Fitting a nanobody to an S4 domain

How can one binder cover a surface where oily side chains lie beside charged ones, without burying a polar group that has no partner? That is the problem posed by this site on an RNA-binding S4 domain protein from Acidobacteriota. Every structure and outcome here comes from computation, and none from a binding measurement.

Target: MRLDLFLKKVLIIKRRTLSQELIKSGRVFVNGSIAKPGKDIKEGDIIIFPLRKKKLTIKVKQIPKGNVKKGDELNYYEVLKEENIDE

Starting nanobody: DVQLVESGGGLVQAGGSLGLSCAASGTISSINVMGWYRQAPGKQREMVATSASNGIIIYADSAKGRFTISRDNAKNTVYLQMNSLKPEDTAVYYCNYFGVINRYNVAAYWGQGTQVTVSS

Modelled complex:
């Protein structure tokens, strides 16, 4: 699944176009590489990205095969850490 | 650790030009993103331009056509050339560095900021 679609599907980013803008800023990393919107995401991938005032590190648990219900997001990813990016 | 040294800020009249420089030193990751953010009084810090080590360059809409980011990888230095400056560009400009340590860790650093003031 594309990175930009994954972030939208698991309800991290509201719209796919906003997800693409975030990724194109060059500050999203997958397994230690600078990511592109079309990066293929699989189980076990580590994604690091800025969101609001924080830097989030997540691990992909599973790829959604359909719509993700609100409240089910954590079936698909685990939050490994959150850090303030202003310090 | 990474240290960032900014220079080139100052006072300029509207329509003028100004160049900013930011040199990174210390333990520099081969995979990194350097860029410029700005913060005007009472506003949130916003991205102006970023330059990734893989050659990707991004501009904010407010900077497109007027600002040019460039980098010298040998010197670990990023530059922001600002042309056609407007009073709305008045802000503290911060250098930012994101460097990959490993698949789980990316370090982030900020400069102290340099003031840019554009008078009408």
């Amino acid at each position: 699944m594309r990175l930009d679609l994954f972030l939208k599907k698991v309800l991290i980013i509201k719209r796919r176009t906003l997800s693409q803008e975030l990724i194109k800023s060059g500050r999203v990393f997958v397994n230690g590489s600078i990511a592109k919107p079309g990066k293929d995401i699989k189980e076990g991938d580590i994604i690091i990205f800025p969101l609001r005032k924080k830097k989030l590190t997540i691990k992909v648990k599973q790829i959604p095969k359909g719509n993700v219900k609100k409240g089910d997001e954590l079936n698909y990813y685990e939050v490994l850490k959150e850090e303030n990016i202003d310090e | 650790d990474v240290q960032l040294v900014e220079s080139g800020g100052g006072l300029v009249q509207a329509g003028g030009s100004l160049g900013l420089s930011c040199a990174a030193s210390g333990t520099i990751s081969s995979i990194n993103v350097m860029g410029w953010y700005r913060q005007a009084p009472g506003k949130q810090r916003e991205m102006v331009a970023t330059s990734a080590s893989n050659g990707i360059i991004i501009y904010a809409d407010s900077a497109k056509g007027r600002f040019t980011i460039s980098r010298d990888n040998a010197k670990n230095t990023v530059y922001l050339q600002m042309n056609s400056l407007k009073p709305e560009d008045t802000a503290v400009y911060y250098c930012n560095y994101f460097g990959v340590i490993n698949r789980y860790n990316v370090a982030a650093y900020w400069g102290q900021g340099t003031q840019v003031t554009v008078s009408s």

Numbering runs sequentially along each chain, not by an antibody scheme. Changes are always to the binder and are made on the parent sequence, the best design so far.

1. Problem: In CDR2, I58 rests against target helix residues K24 and S25, while N96 in CDR3 grazes target R27. Could I58S/N96W cost the binder some of its predicted grip? Solution: Yes, the modelled grip loosens greatly, and the variant is dropped. No reliable complex emerges. Tryptophan may crowd the interface, or serine may cover the helix poorly, but the effects cannot be separated.

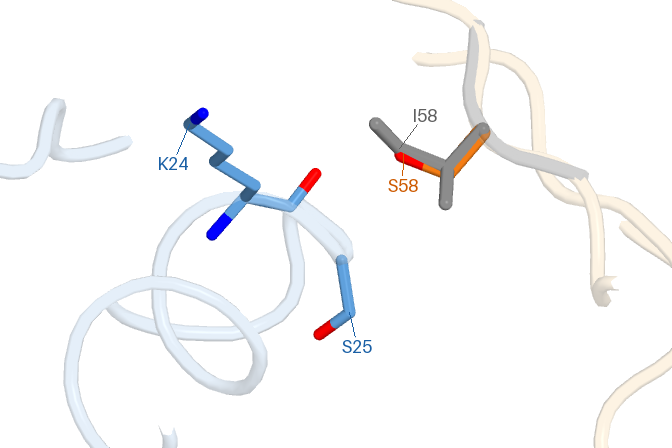
I58S overlaid on the parent pose by target K24 and S25, with the old side chain gray, the new orange and target residues blue. These views use one predicted model apiece and draw its polar contacts as dashes; the text goes by what most predictions agree on, which may be fewer bonds.

2. Problem: V33 in CDR1 nestles against target G26, F29 and I34. Is the V33Y variant predicted to bind less well than the parent sequence? Solution: Yes, far less well. The model cannot place it with confidence, probably because a space that suits valine has no room for an aromatic ring.

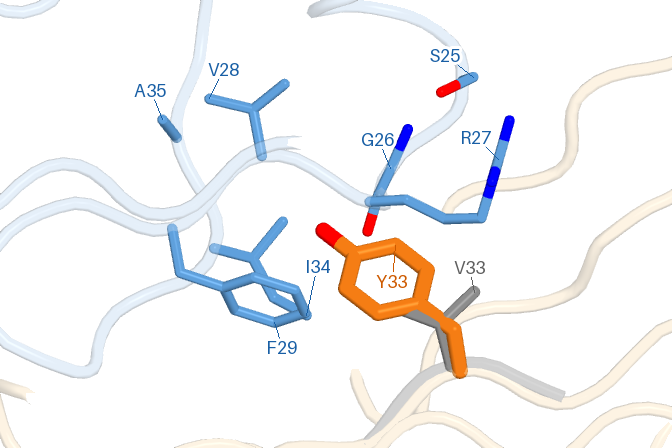
V33Y overlaid on the parent pose near target G26, F29 and I34.

3. Problem: I56 in CDR2 only brushes target K24, as A108 in CDR3 does target K55. How does I56R/A108S change predicted affinity? Solution: It probably raises it, and this becomes the parent sequence. R56 hydrogen-bonds to the backbone of target A35, while S108 lightly touches target K55 and I85. Arginine's long reach is a plausible cause, though neither change is tested alone.

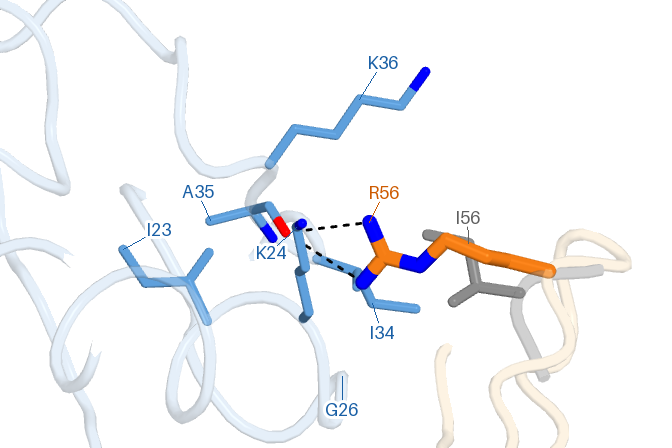
I56R near target K24, I34 and A35.

4. Problem: V33 sits against target G26, F29 and I34, and I58 against target K24. Will the modelled target be bound less tightly after V33P/I58A? Solution: Yes, much less tightly, with no dependable binding geometry. Proline removes a backbone NH and may distort CDR1, although the smaller side chain at 58 could contribute.

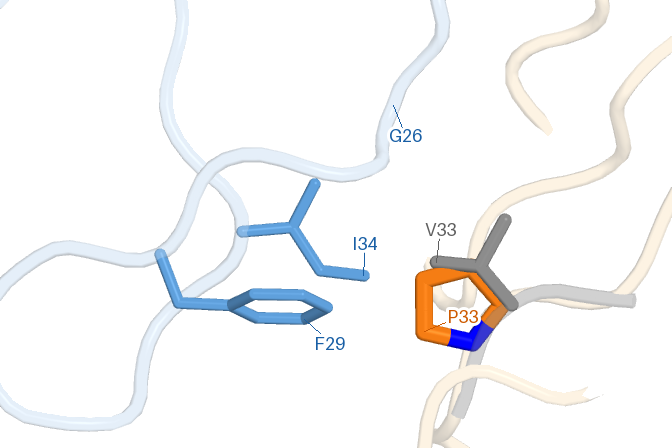
V33P overlaid on the parent pose beside target G26, F29 and I34.

5. Problem: A52 in CDR2 skims target I34, and Y109 in CDR3 has no lasting target contact. What is A52P/Y109L likely to do to predicted binding? Solution: Likely enhance it, so both changes are carried forward. P52 still only skims target I34, and L109 finds no steady partner. The contacts do not explain the gain, which might reflect loop shape.

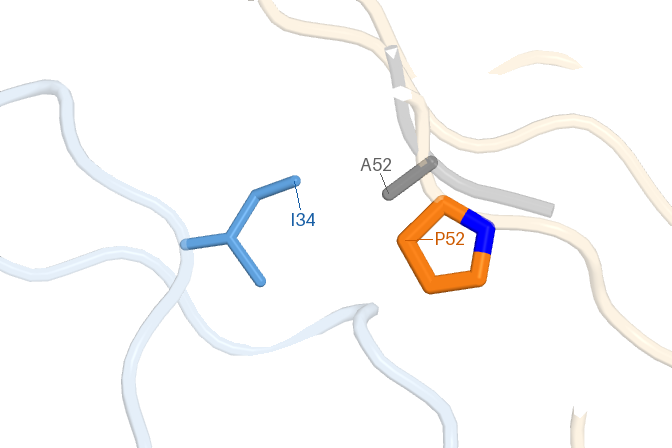
A52P next to target I34.

6. Problem: F98 in CDR3 lies against target R27, F29 and P50. Assess whether F98L damages predicted binding. Solution: It does; modelled binding suffers severely, and the binder's placement becomes uncertain. Leucine is hydrophobic too, so the loss suggests a need for a broad, flat ring against the target's arginine, phenylalanine and proline.

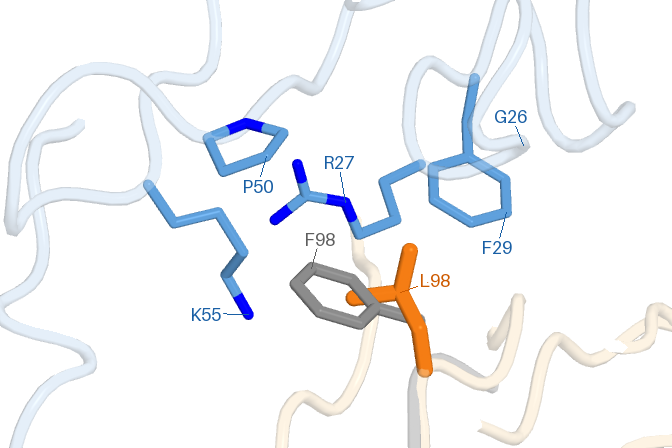
F98L overlaid on the parent pose among target R27, F29 and P50.

7. Problem: In the current parent sequence, I58 makes only glancing contact with target K24. Could I58Y weaken the predicted grip? Solution: No, the modelled grip tightens, and Y58 joins the parent sequence. It spreads across target E21, K24 and S25, and binder T50 now also rests on that serine. The ring probably covers the carbon portions of these helix side chains while its hydroxyl tolerates the polar surroundings.

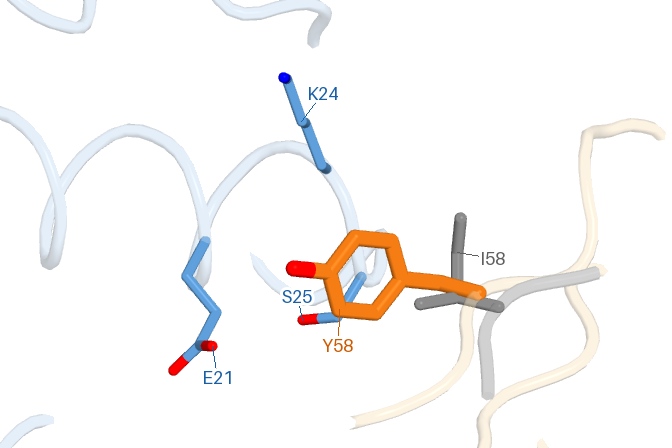
I58Y beside target E21, K24 and S25.

8. Problem: The ring of F98 meets target R27, F29 and P50. Is the F98W variant predicted to bind less well than the parent sequence? Solution: No, about as well, and phenylalanine stays. W98 keeps those partners and also reaches target K55 and I85. Either aromatic ring seems to serve, and the extra contact brings no evident gain.

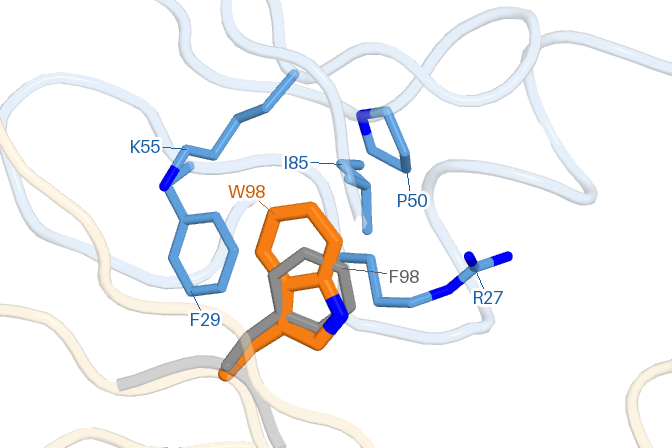
F98W among target R27, F29, P50, K55 and I85.

9. Problem: T50 in CDR2 touches target S25 and hydrogen-bonds to its backbone. Y104 in CDR3 covers target I46 and L80, with a backbone hydrogen bond to target K81. How does T50Q/Y104W change predicted affinity? Solution: It probably lowers it greatly, and no trustworthy complex forms. Both replacements are larger, so either might disturb a close fit.

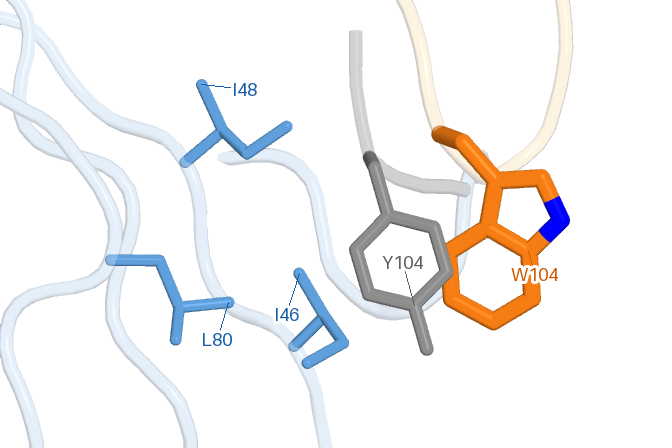
Y104W overlaid on the parent pose near target I46, I48 and L80.

10. Problem: P52 grazes target I34, and Y58 spans target E21, K24 and S25. Will the modelled target be bound less tightly after P52L/Y58R? Solution: Yes, less tightly. L52 presses on target I34 and binder S108 gains a hydrogen bond to target K55, but R58 retains only target K24. Binder V33 loses target F29 and I34, and T50 loses its hydrogen bond. Leucine may displace V33, or arginine may sit poorly beside lysine.

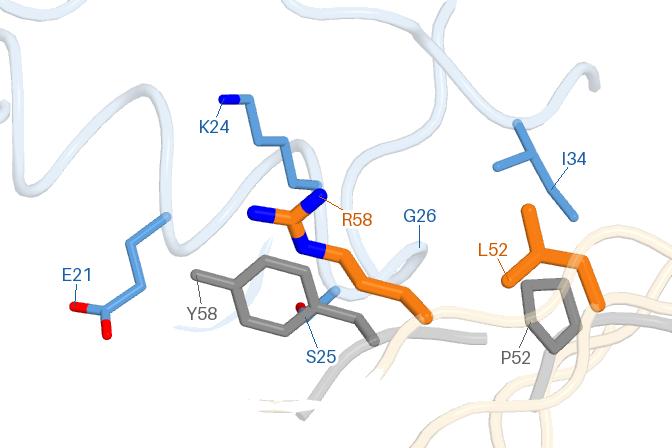
P52L/Y58R with target E21, K24, S25 and I34.

11. Problem: Y104 lies over target I46 and L80, and its backbone bonds to target K81. What is Y104K likely to do to predicted binding? Solution: Likely diminish it sharply, with the model settling on no clear arrangement. Lysine could in principle keep the backbone bond, so the likelier trouble is swapping a ring for a flexible, charged chain on an oily patch.

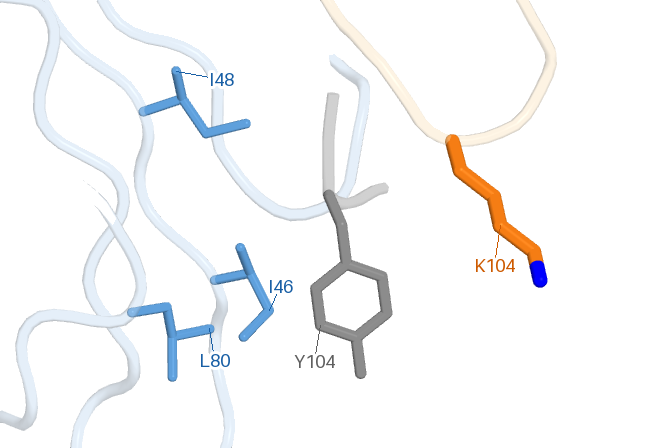
Y104K overlaid on the parent pose near target I46, I48 and L80.

12. Problem: A107 in CDR3 makes faint contact with target K55. Assess whether A107P damages predicted binding. Solution: It doesn't; modelled binding is about stable, and alanine stays. P107 touches the lysine just as faintly. Binder V33 loses target G26, R103 loses target I46, and N105 loses its hydrogen bond to target K81, suggesting some slack in these contacts.

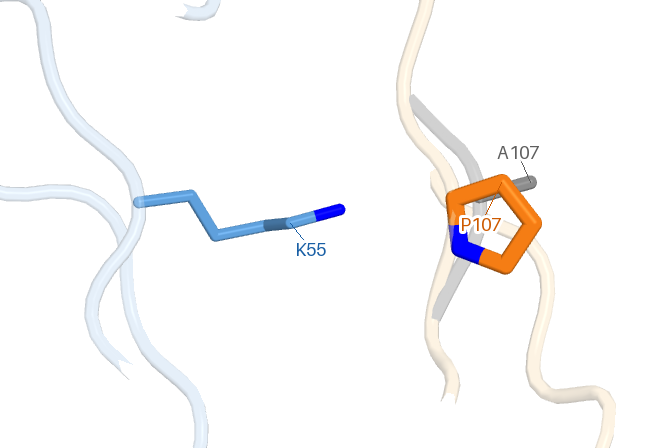
A107P beside target K55.

13. Problem: T50 fits against target S25 and bonds to its backbone. Could T50Q alone cost the binder some predicted grip? Solution: Yes, the modelled grip loosens greatly. Q50 loses the bond and merely brushes target S25 and R27. Binder V33, Y37 and F98 lose their close fit with target G26, R27 and P50, respectively. The longer chain probably pries the surfaces apart, which could by itself account for variant 9.

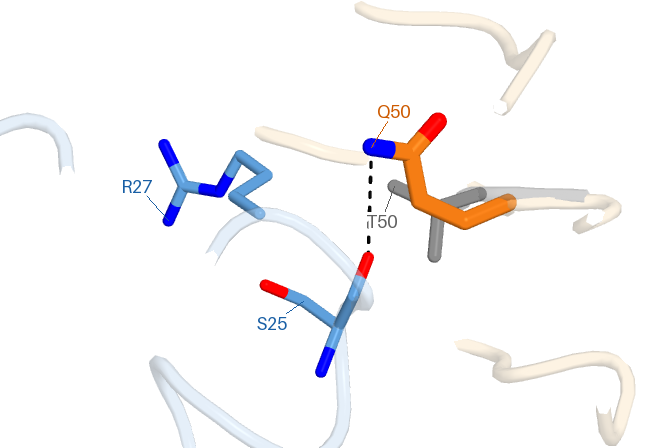
T50Q near target S25 and R27.

14. Problem: T50 bonds to the backbone of target S25, and N102 in CDR3 skims target G32. Is the T50S/N102Y variant predicted to bind less well than the parent sequence? Solution: Yes, far less well, with no credible docking. Serine keeps a short hydroxyl side chain, so suspicion falls on the bulky tyrosine, without proof.

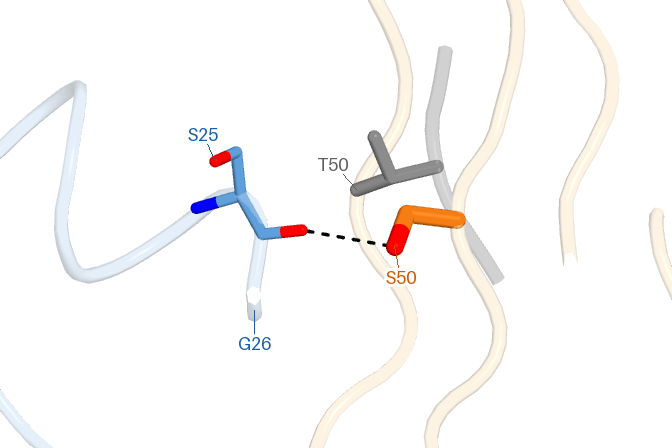
T50S beside target S25 and G26.

15. Problem: T50 holds target S25, while R103 in CDR3 touches target N31 and I46 and hydrogen-bonds to that asparagine and the target G44 backbone. How does T50S/R103I change predicted affinity? Solution: It probably leaves it about unchanged, and the parent sequence stands. S50 preserves threonine's contact and bond, while I103 only leans on target N31. The arginine's bonds appear dispensable here, and serine's acceptance points further toward N102Y in variant 14.

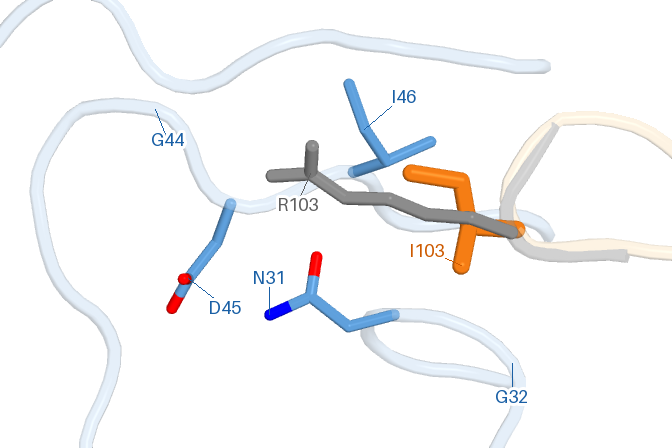
R103I near target N31, G44 and I46.

16. Problem: T50 bonds to the target S25 backbone, and V100 in CDR3 sits against target F29 and G32. Will the modelled target be bound less tightly after T50A/V100N? Solution: Yes, much less tightly, and no convincing complex appears. Alanine lacks the bonding hydroxyl, and asparagine brings a polar amide to a hydrophobic spot. Either could be responsible.

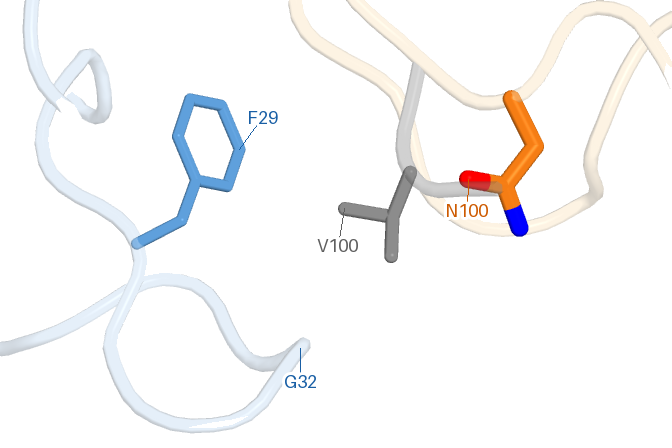
V100N overlaid on the parent pose by target F29 and G32.

17. Problem: P52 brushes target I34, and Y58 covers target E21, K24 and S25. What is P52A/Y58A likely to do to predicted binding? Solution: Likely little, so the parent sequence stays. A52 still brushes target I34, and A58 keeps only target S25. Binder R56 gains contact with target K24 and hydrogen bonds to the target I23 and A35 backbones, perhaps compensating for the ring. Alanine's acceptance at 58 also makes V33P the stronger suspect in variant 4.

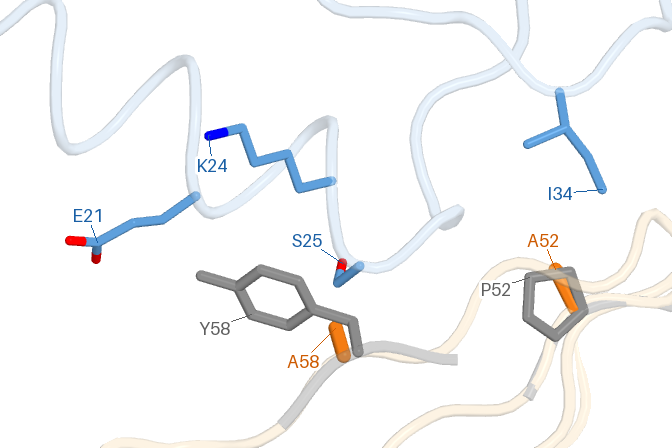
P52A/Y58A with target E21, K24, S25 and I34.

The best design is variant 7, carrying A52P/I56R/I58Y/A108S/Y109L. Its interface is confidently modelled, and its predicted binding is far better than at the start.

Final nanobody: DVQLVESGGGLVQAGGSLGLSCAASGTISSINVMGWYRQAPGKQREMVATSPSNGRIYYADSAKGRFTISRDNAKNTVYLQMNSLKPEDTAVYYCNYFGVINRYNVASLWGQGTQVTVSS

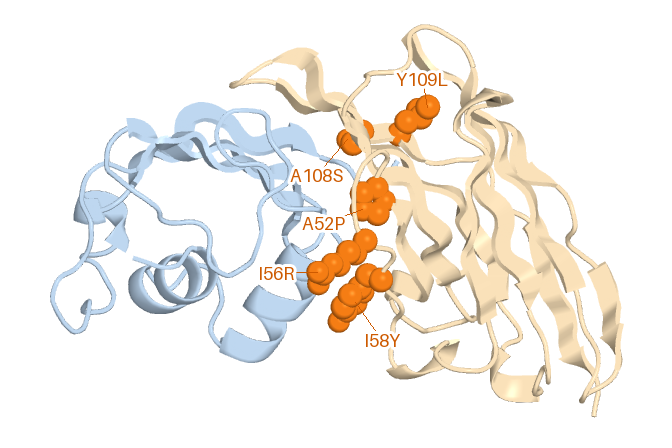
The final complex, with the target pale blue, the binder pale orange and side chains that differ from the start as orange spheres.

The predictions favor a close hydrophobic fit around target F29, with compact valine at binder 33 and an aromatic ring at 98. Binder V100 and V106 complete that patch and Y37 bonds to target R27, though none of these is tested alone. Binder 104 does best as tyrosine over target I46 and L80.

At the target helix, the predictions favor a short hydroxyl side chain at binder 50, bonded to the target S25 backbone. Tyrosine at 58 improves on isoleucine but is not indispensable, perhaps because arginine at 56 can reach the nearby target backbone. Binder 103 and 107 appear more forgiving.

They disfavor tyrosine at binder 33, glutamine at 50, leucine at 98 and lysine at 104. Proline at 33, tryptophan at 96, asparagine at 100, tyrosine at 102 and the P52L/Y58R pair also warrant caution, though each of these changes loses only in combination.